Engineer: The target is a bacterial antibiotic biosynthesis monooxygenase.

Target sequence: MFCMIAVIFSSTRTPEDDAGYAAMAERMDDLARAQDGFVAVESVRDPATRRGITVSYWRDEASARAWRQVAEHLQAQTQGRERWYSEYSVTVAEVSRTHRFP

Starting nanobody, numbered sequentially: QVQLQESGGGLVQAGGSLRLSCAASGRTDIIYSVGWFRQAPGKEREFVAAIILRYGITKYVDSVKGRFTISRDNSKNTVYLEMNSLKPEDTAVYYCGASLDKSGALDDPSSYDYWGQGTQVTVSS

The predicted pose of the binder on its target:
Amino acid sequence: MFCMIAVIFSSTRTPEDDAGYAAMAERMDDLARAQDGFVAVESVRDPATRRGITVSYWRDEASARAWRQVAEHLQAQTQGRERWYSEYSVTVAEVSRTHRFP
Amino acid sequence: QVQLQESGGGLVQAGGSLRLSCAASGRTDIIYSVGWFRQAPGKEREFVAAIILRYGITKYVDSVKGRFTISRDNSKNTVYLEMNSLKPEDTAVYYCGASLDKSGALDDPSSYDYWGQGTQVTVSS
């Protein structure tokens, strides 16, 4: 039995290069969906505070770790960490249960 | 509405090649991804390959990596599956599906909203 893994990326955007960030975020979403073990992703960003949260769900820890390595590599290539974020955090958690409404 | 039409199936000897086409018509501007699936008699529909149209990012099932290539022709609204080094176990009806859903897994047939009618691929030994 696999424990599903949630990867939670919280960040605050700088005002720099909104169009470039949006394009990279789309590419990152598409790459995540193509990774082995991808389950789902949700993302929101508040335009007033520029604070955003992305939660991706993965079949197991190995798939979540593999994705994080890909994502870190791509962000380093674009130098986006310092340009696009004033702060961020990554939390990795085991999902113990899910409840949905309806 | 989206309509999908597969073509290019047929009979081929093991080691041979085929190229399948999935031509899309209708509201093709809303398609997020196109996937190829296959179904052999008595089996469930199995993921083969998918492409996300906006940046061309691809995914393959392990058993076809290095042998099959998915690609697209933006000007023709057509997605191709180039199948090389074919094996008898590749024999199946091949279906293309289109997904409008940006949140679903590429290898999950329930993520796909529209399907073609299928094209038969038969690989003889």

Analyst: All structures and outcomes here come from computation, with nothing measured experimentally.

Engineer: What does Y32K+R54N+K59R+L106E do to the nanobody?

Analyst: Y32 in CDR1 hydrogen-bonds to target D30 and rests against R33. In CDR2, R54 forms salt bridges with target E26 and D30, while K59 touches A34 and hydrogen-bonds to the Q35 backbone. L106 in CDR3 lies against target R33 and A34. The variant scores far below the starting design, with no reliable placement. Losing the salt bridges may matter, but the mutations cannot be separated.

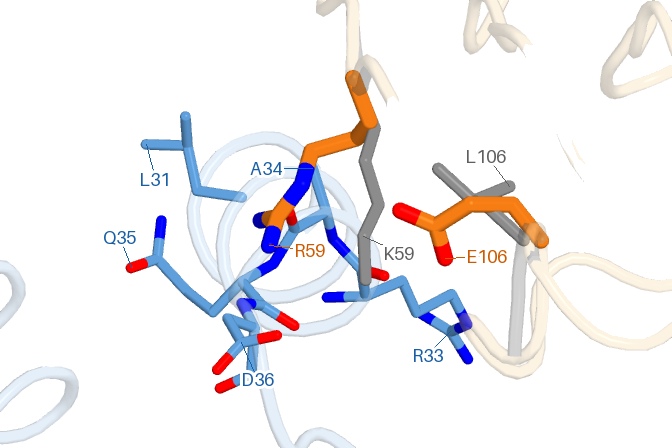
K59R and L106E are overlaid on the earlier pose near target R33, A34 and Q35, with old side chains gray, new ones orange and target residues blue. These views use one predicted model apiece and draw its polar contacts as dashes; the text goes by what most predictions agree on, which may be fewer bonds.

Engineer: And I57M+K59F+G104M+L106D?

Analyst: I57 in CDR2 sits against target D30 and L31, G104 grazes R33 and F38, and K59 and L106 both meet A34. This set is predicted to diminish binding sharply, leaving the docking uncertain. Added bulk, or a charge replacing leucine's nonpolar contact, could be responsible.

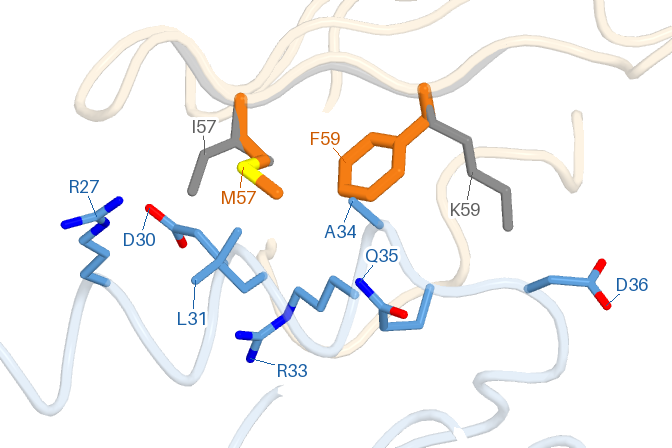
I57M and K59F are overlaid on the earlier pose near target D30, L31 and A34.

Engineer: What about I57G alone?

Analyst: That removes the side chain touching target D30 and L31. It ranks much lower, and no dependable complex emerges. Glycine probably gives up a useful nonpolar contact and may loosen the backbone.

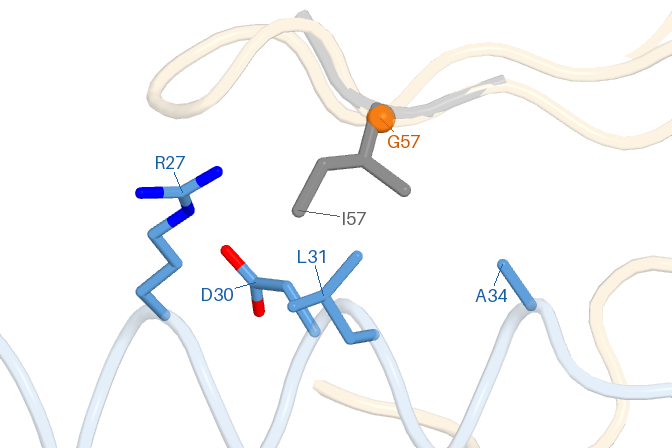
I57G is overlaid on the earlier pose beside target D30 and L31.

Engineer: How does Y32Q+R54K+S103Y+L106F fare?

Analyst: Y32 and R54 both engage target D30, L106 meets R33 and A34, and S103 skims R33 and the stretch from F38 to V41. The combination is expected to hurt badly, and its binding mode is unresolved. Lysine preserves the charge at 54, so charge there is apparently not enough to carry the other changes.

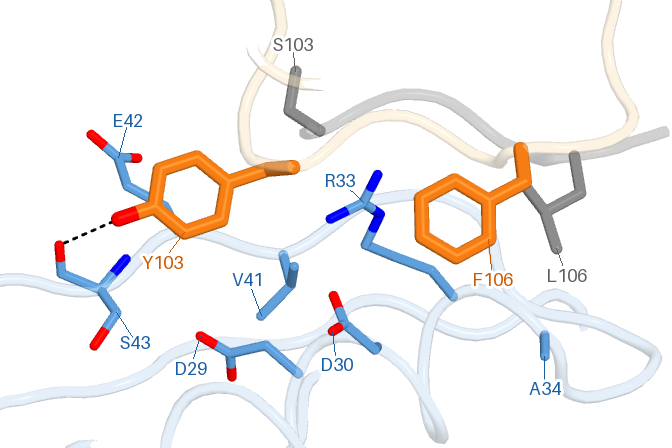
S103Y and L106F are shown near target D30, R33 and A34.

Engineer: And T58A?

Analyst: T58 in CDR2 only brushes target A34. The variant scores above the starting design and becomes the current lead. Alanine makes just as little contact, but K102 in CDR3 gains a salt bridge with target D29. It also settles against R33, despite their like charges. The benefit seems indirect, perhaps a small shift in how the nanobody sits.

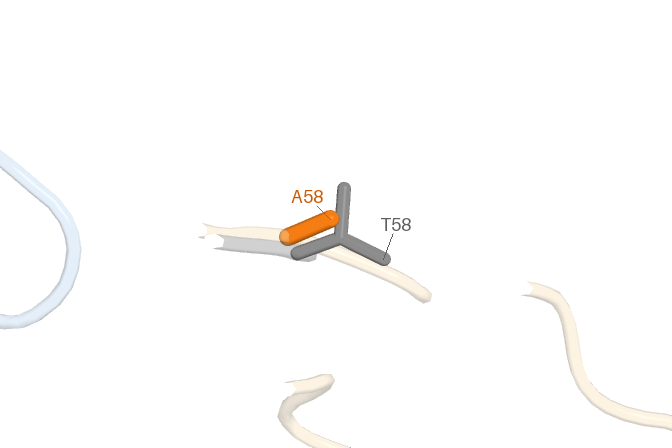
T58A is shown with no target residue close enough to draw.

Engineer: On that background, what does Y32H+I52P+R54T+Y55W do?

Analyst: Y32 hydrogen-bonds to target D30, I52 leans on it, and R54 pairs with it and E26. Y55 hydrogen-bonds to target E26 and lies along R27. The variant falls far below the current lead, without a credible docking. Threonine cannot form salt bridges and proline may distort CDR2, though neither is tested alone.

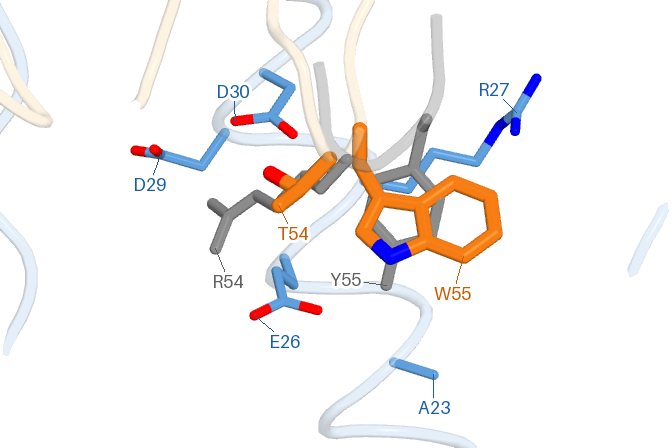
Y55W and R54T are overlaid on the earlier pose near target E26, R27 and D30.

Engineer: What about I57A?

Analyst: Isoleucine there contacts target D30 and L31. Alanine is predicted to boost binding, so T58A+I57A is now the current lead. A57 keeps both contacts, while R54 loses some packing against target D30. A methyl group may be enough for this spot, supplying a contact that glycine lacks with less bulk than isoleucine. The glycine variant still had T58, however, so that comparison is imperfect.

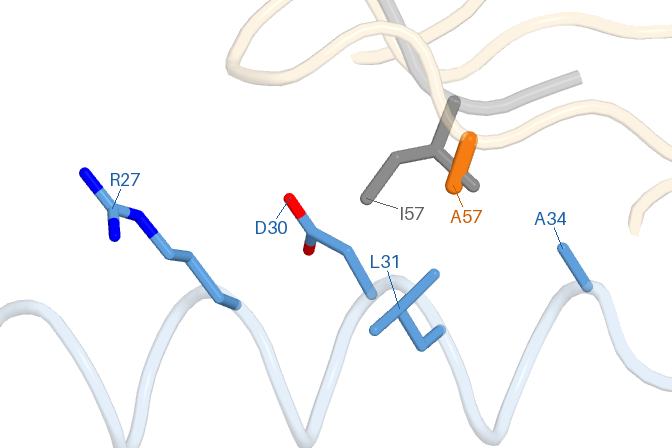
I57A is shown beside target D30 and L31.

Engineer: And K102W?

Analyst: K102 forms the salt bridge with target D29, rests against R33 and hydrogen-bonds to it through the backbone. Tryptophan is predicted to be very harmful, with no trustworthy placement. It removes the repulsion with R33, but losing the D29 pairing and adding a large ring probably cost more.

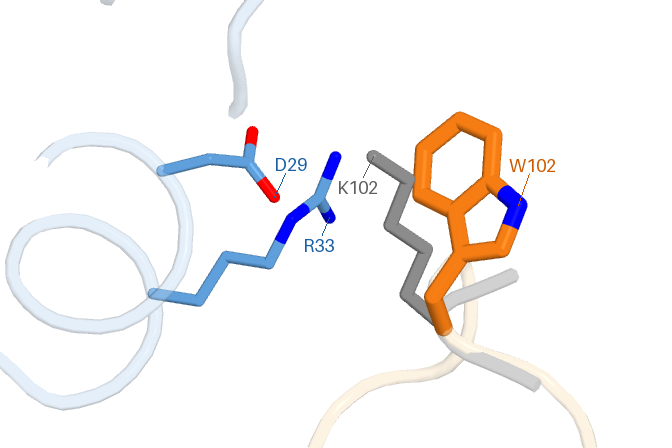
K102W is overlaid on the earlier pose near target D29 and R33.

Engineer: How does A57K compare?

Analyst: A57 fits against target D30 and L31. Lysine ranks far lower, and the complex becomes uncertain. An acidic neighbor does not guarantee a salt bridge: this site also includes a leucine and seems to suit a compact nonpolar group better than a long charged one.

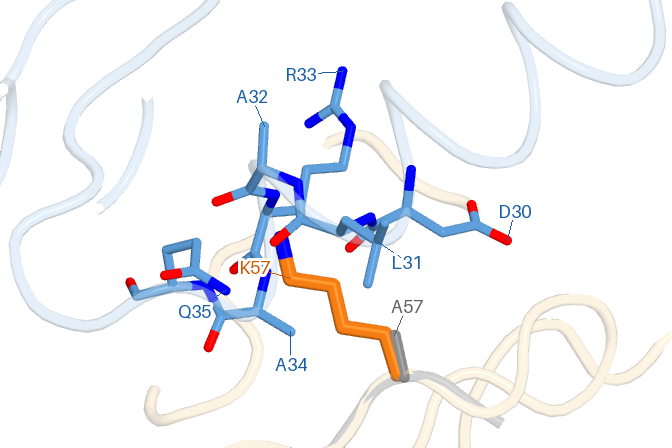
A57K is overlaid on the earlier pose near target D30, L31 and A34.

Engineer: What happens with L106Y?

Analyst: In the current lead, L106 rests on target A34. The mutation is expected to hurt considerably, and no convincing arrangement appears. A rigid ring with a polar tip may fit against that small alanine less well than leucine does.

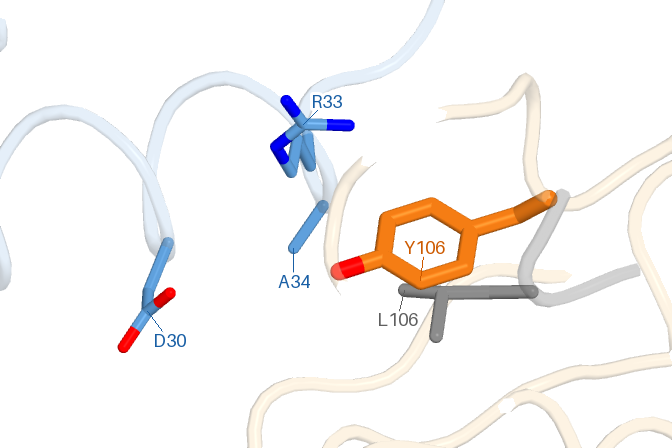
L106Y is shown near target D30, R33 and A34.

Engineer: And A57I+A58T+S103R+P109E?

Analyst: A57 touches target D30 and L31, A58 grazes A34, and neither S103 nor P109 has a consistent contact. The variant scores well below the current lead. Positions 57 and 58 keep their partners, R103 skims target R33, F38 and A40, and E109 makes no lasting contact. Y32 and L106 regain packing on target R33, and K59 regains its Q35 hydrogen bond, but K102 loses its D29 salt bridge and R33 packing. Undoing both alanines plausibly explains this return toward the starting contacts, though the CDR3 mutations may contribute.

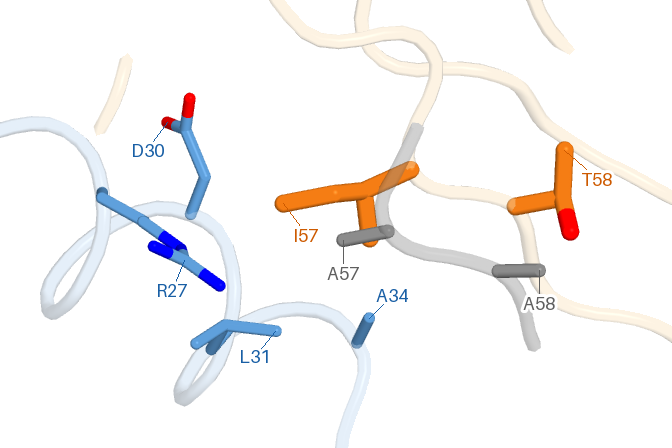
A57I and A58T are shown near target D30, L31 and A34.

Engineer: What about Y32N+I52Y+Y55L+K59H?

Analyst: Y32 now only brushes target D30 and R33. I52 contacts target D30, Y55 meets E26 and R27, and K59 touches A34. Together the mutations are predicted to diminish binding greatly, and the nanobody's position is unclear. Leucine cannot make Y55's hydrogen bond, and tyrosine at 52 may crowd the target helix.

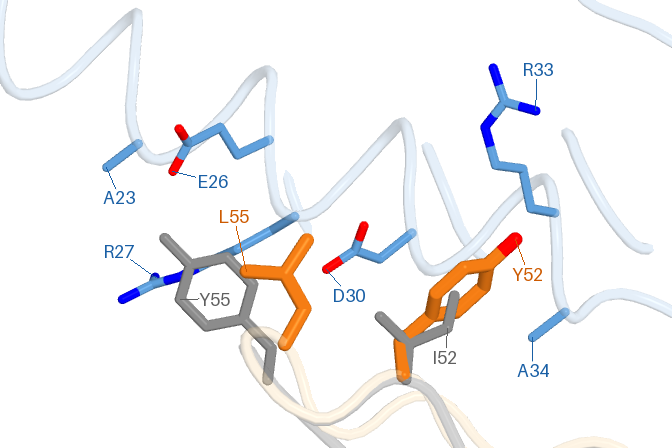
Y55L and I52Y are overlaid on the earlier pose near target E26, R27 and D30.

Engineer: And Y32L+I52V+Y55T+K102R?

Analyst: Y32 and I52 lie by target D30, Y55 bonds to E26, and K102 pairs with D29. This variant ranks much lower, with no reliable docking. Valine and arginine are conservative replacements, whereas threonine probably cannot match Y55's reach, but the cause is not isolated.

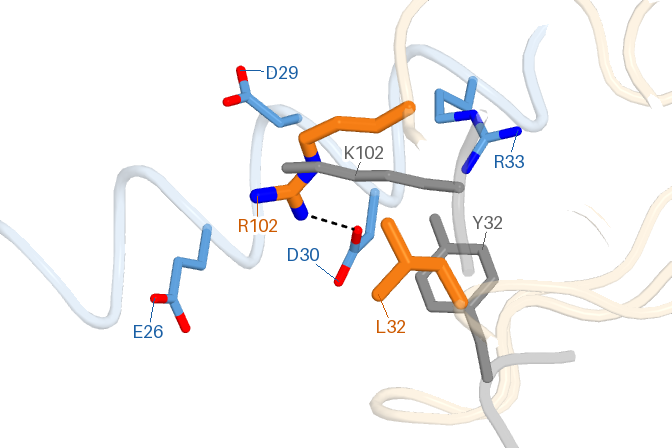
K102R and Y32L are shown near target D29, D30 and R33.

Engineer: How about Y32V+I52L+Y55E+A58G?

Analyst: Y32 and A58 make only glancing contacts, I52 meets target D30, and Y55 covers E26 and R27. The set is predicted to be strongly harmful, leaving the complex poorly defined. Glutamate at 55 would put a negative charge beside target E26, which is one possible reason.

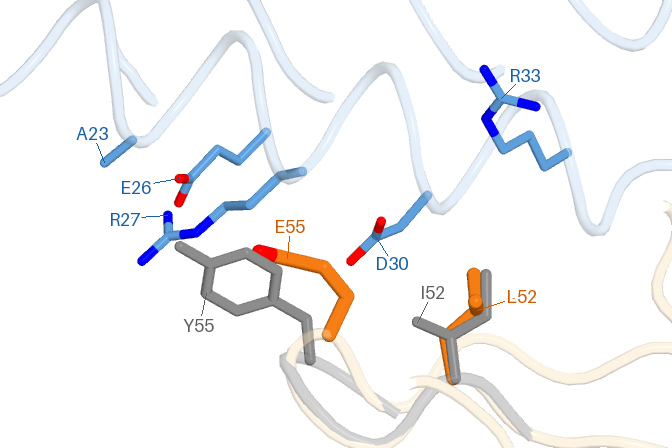
Y55E and I52L are overlaid on the earlier pose near target E26, R27 and D30.

Engineer: What does I30S+A105R+S110E+S111G do?

Analyst: Nanobody I30 is in CDR1 and the others are in CDR3, and none touches the target consistently. The combination is expected to help and becomes the current lead. R105 lightly brushes target F38 and V39, while the others still make no stable contact. That does not explain the gain, and no single mutation can take the credit.

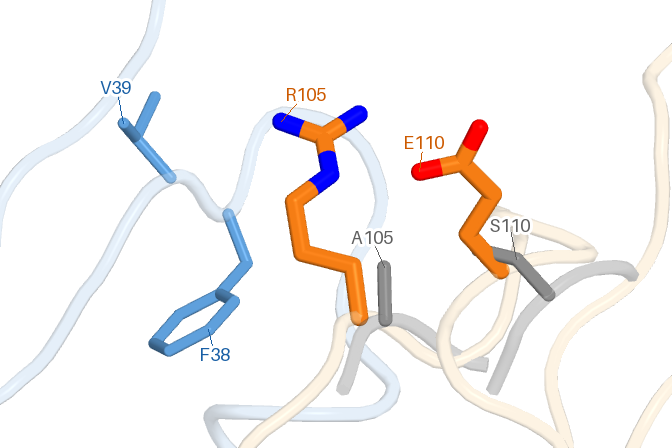
A105R and S110E are shown with target F38 and V39.

Engineer: And I52N+R54N+K59I+K102D?

Analyst: I52 touches target D30 and K59 touches A34, while R54 and K102 form salt bridges with E26, D30 and D29. The variant scores far below the current lead, with no credible placement. Removing both bridging side chains and putting aspartate beside target D29 probably spoils the charge match.

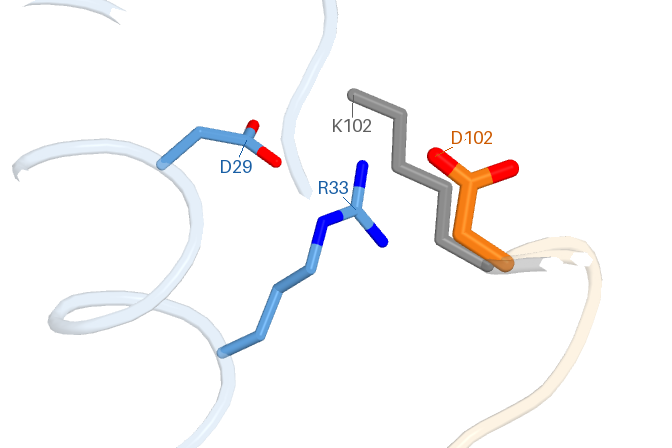
K102D is overlaid on the earlier pose near target D29 and R33.

Engineer: Which design comes out best overall?

Analyst: The one carrying I30S+I57A+T58A+A105R+S110E+S111G. It ranks far above the starting design, although its predicted interface is only moderately certain.

Its sequence: QVQLQESGGGLVQAGGSLRLSCAASGRTDSIYSVGWFRQAPGKEREFVAAIILRYGAAKYVDSVKGRFTISRDNSKNTVYLEMNSLKPEDTAVYYCGASLDKSGRLDDPEGYDYWGQGTQVTVSS

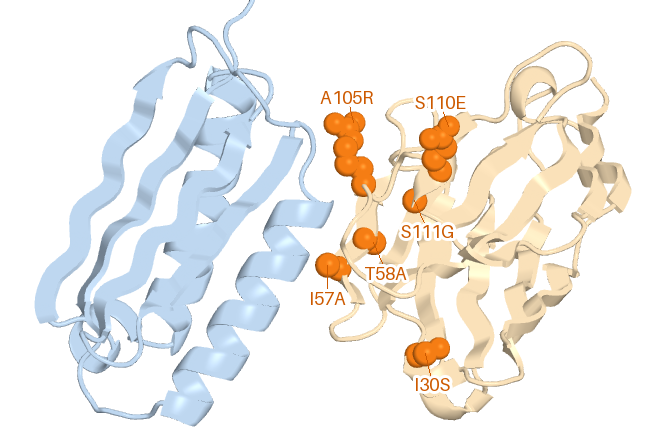
The whole final complex is shown with the target pale blue, the nanobody pale orange and the side chains that differ from the start as orange spheres.

Engineer: What does this target want from a binder?

Analyst: The predictions favor gripping the target's helical stretch from E26 to A34, with positive side chains facing its acids: nanobody R54 at E26 and D30, and K102 at D29. Y55 adds a hydrogen bond to target E26 and a ring against R27. Close packing comes from I52 on target D30, A57 on D30 and L31, and K59 and L106 on A34. Alanine is favored at both 57 and 58.

The predictions argue against glycine or lysine at 57, tryptophan at 102 and tyrosine at 106. Replacing 52, 54, 55 or 59, or placing acids opposite the target's acids, also looks risky, though that evidence comes only from combined mutations. Framework D62 remains close to target D36, a possible repulsion that no variant addresses.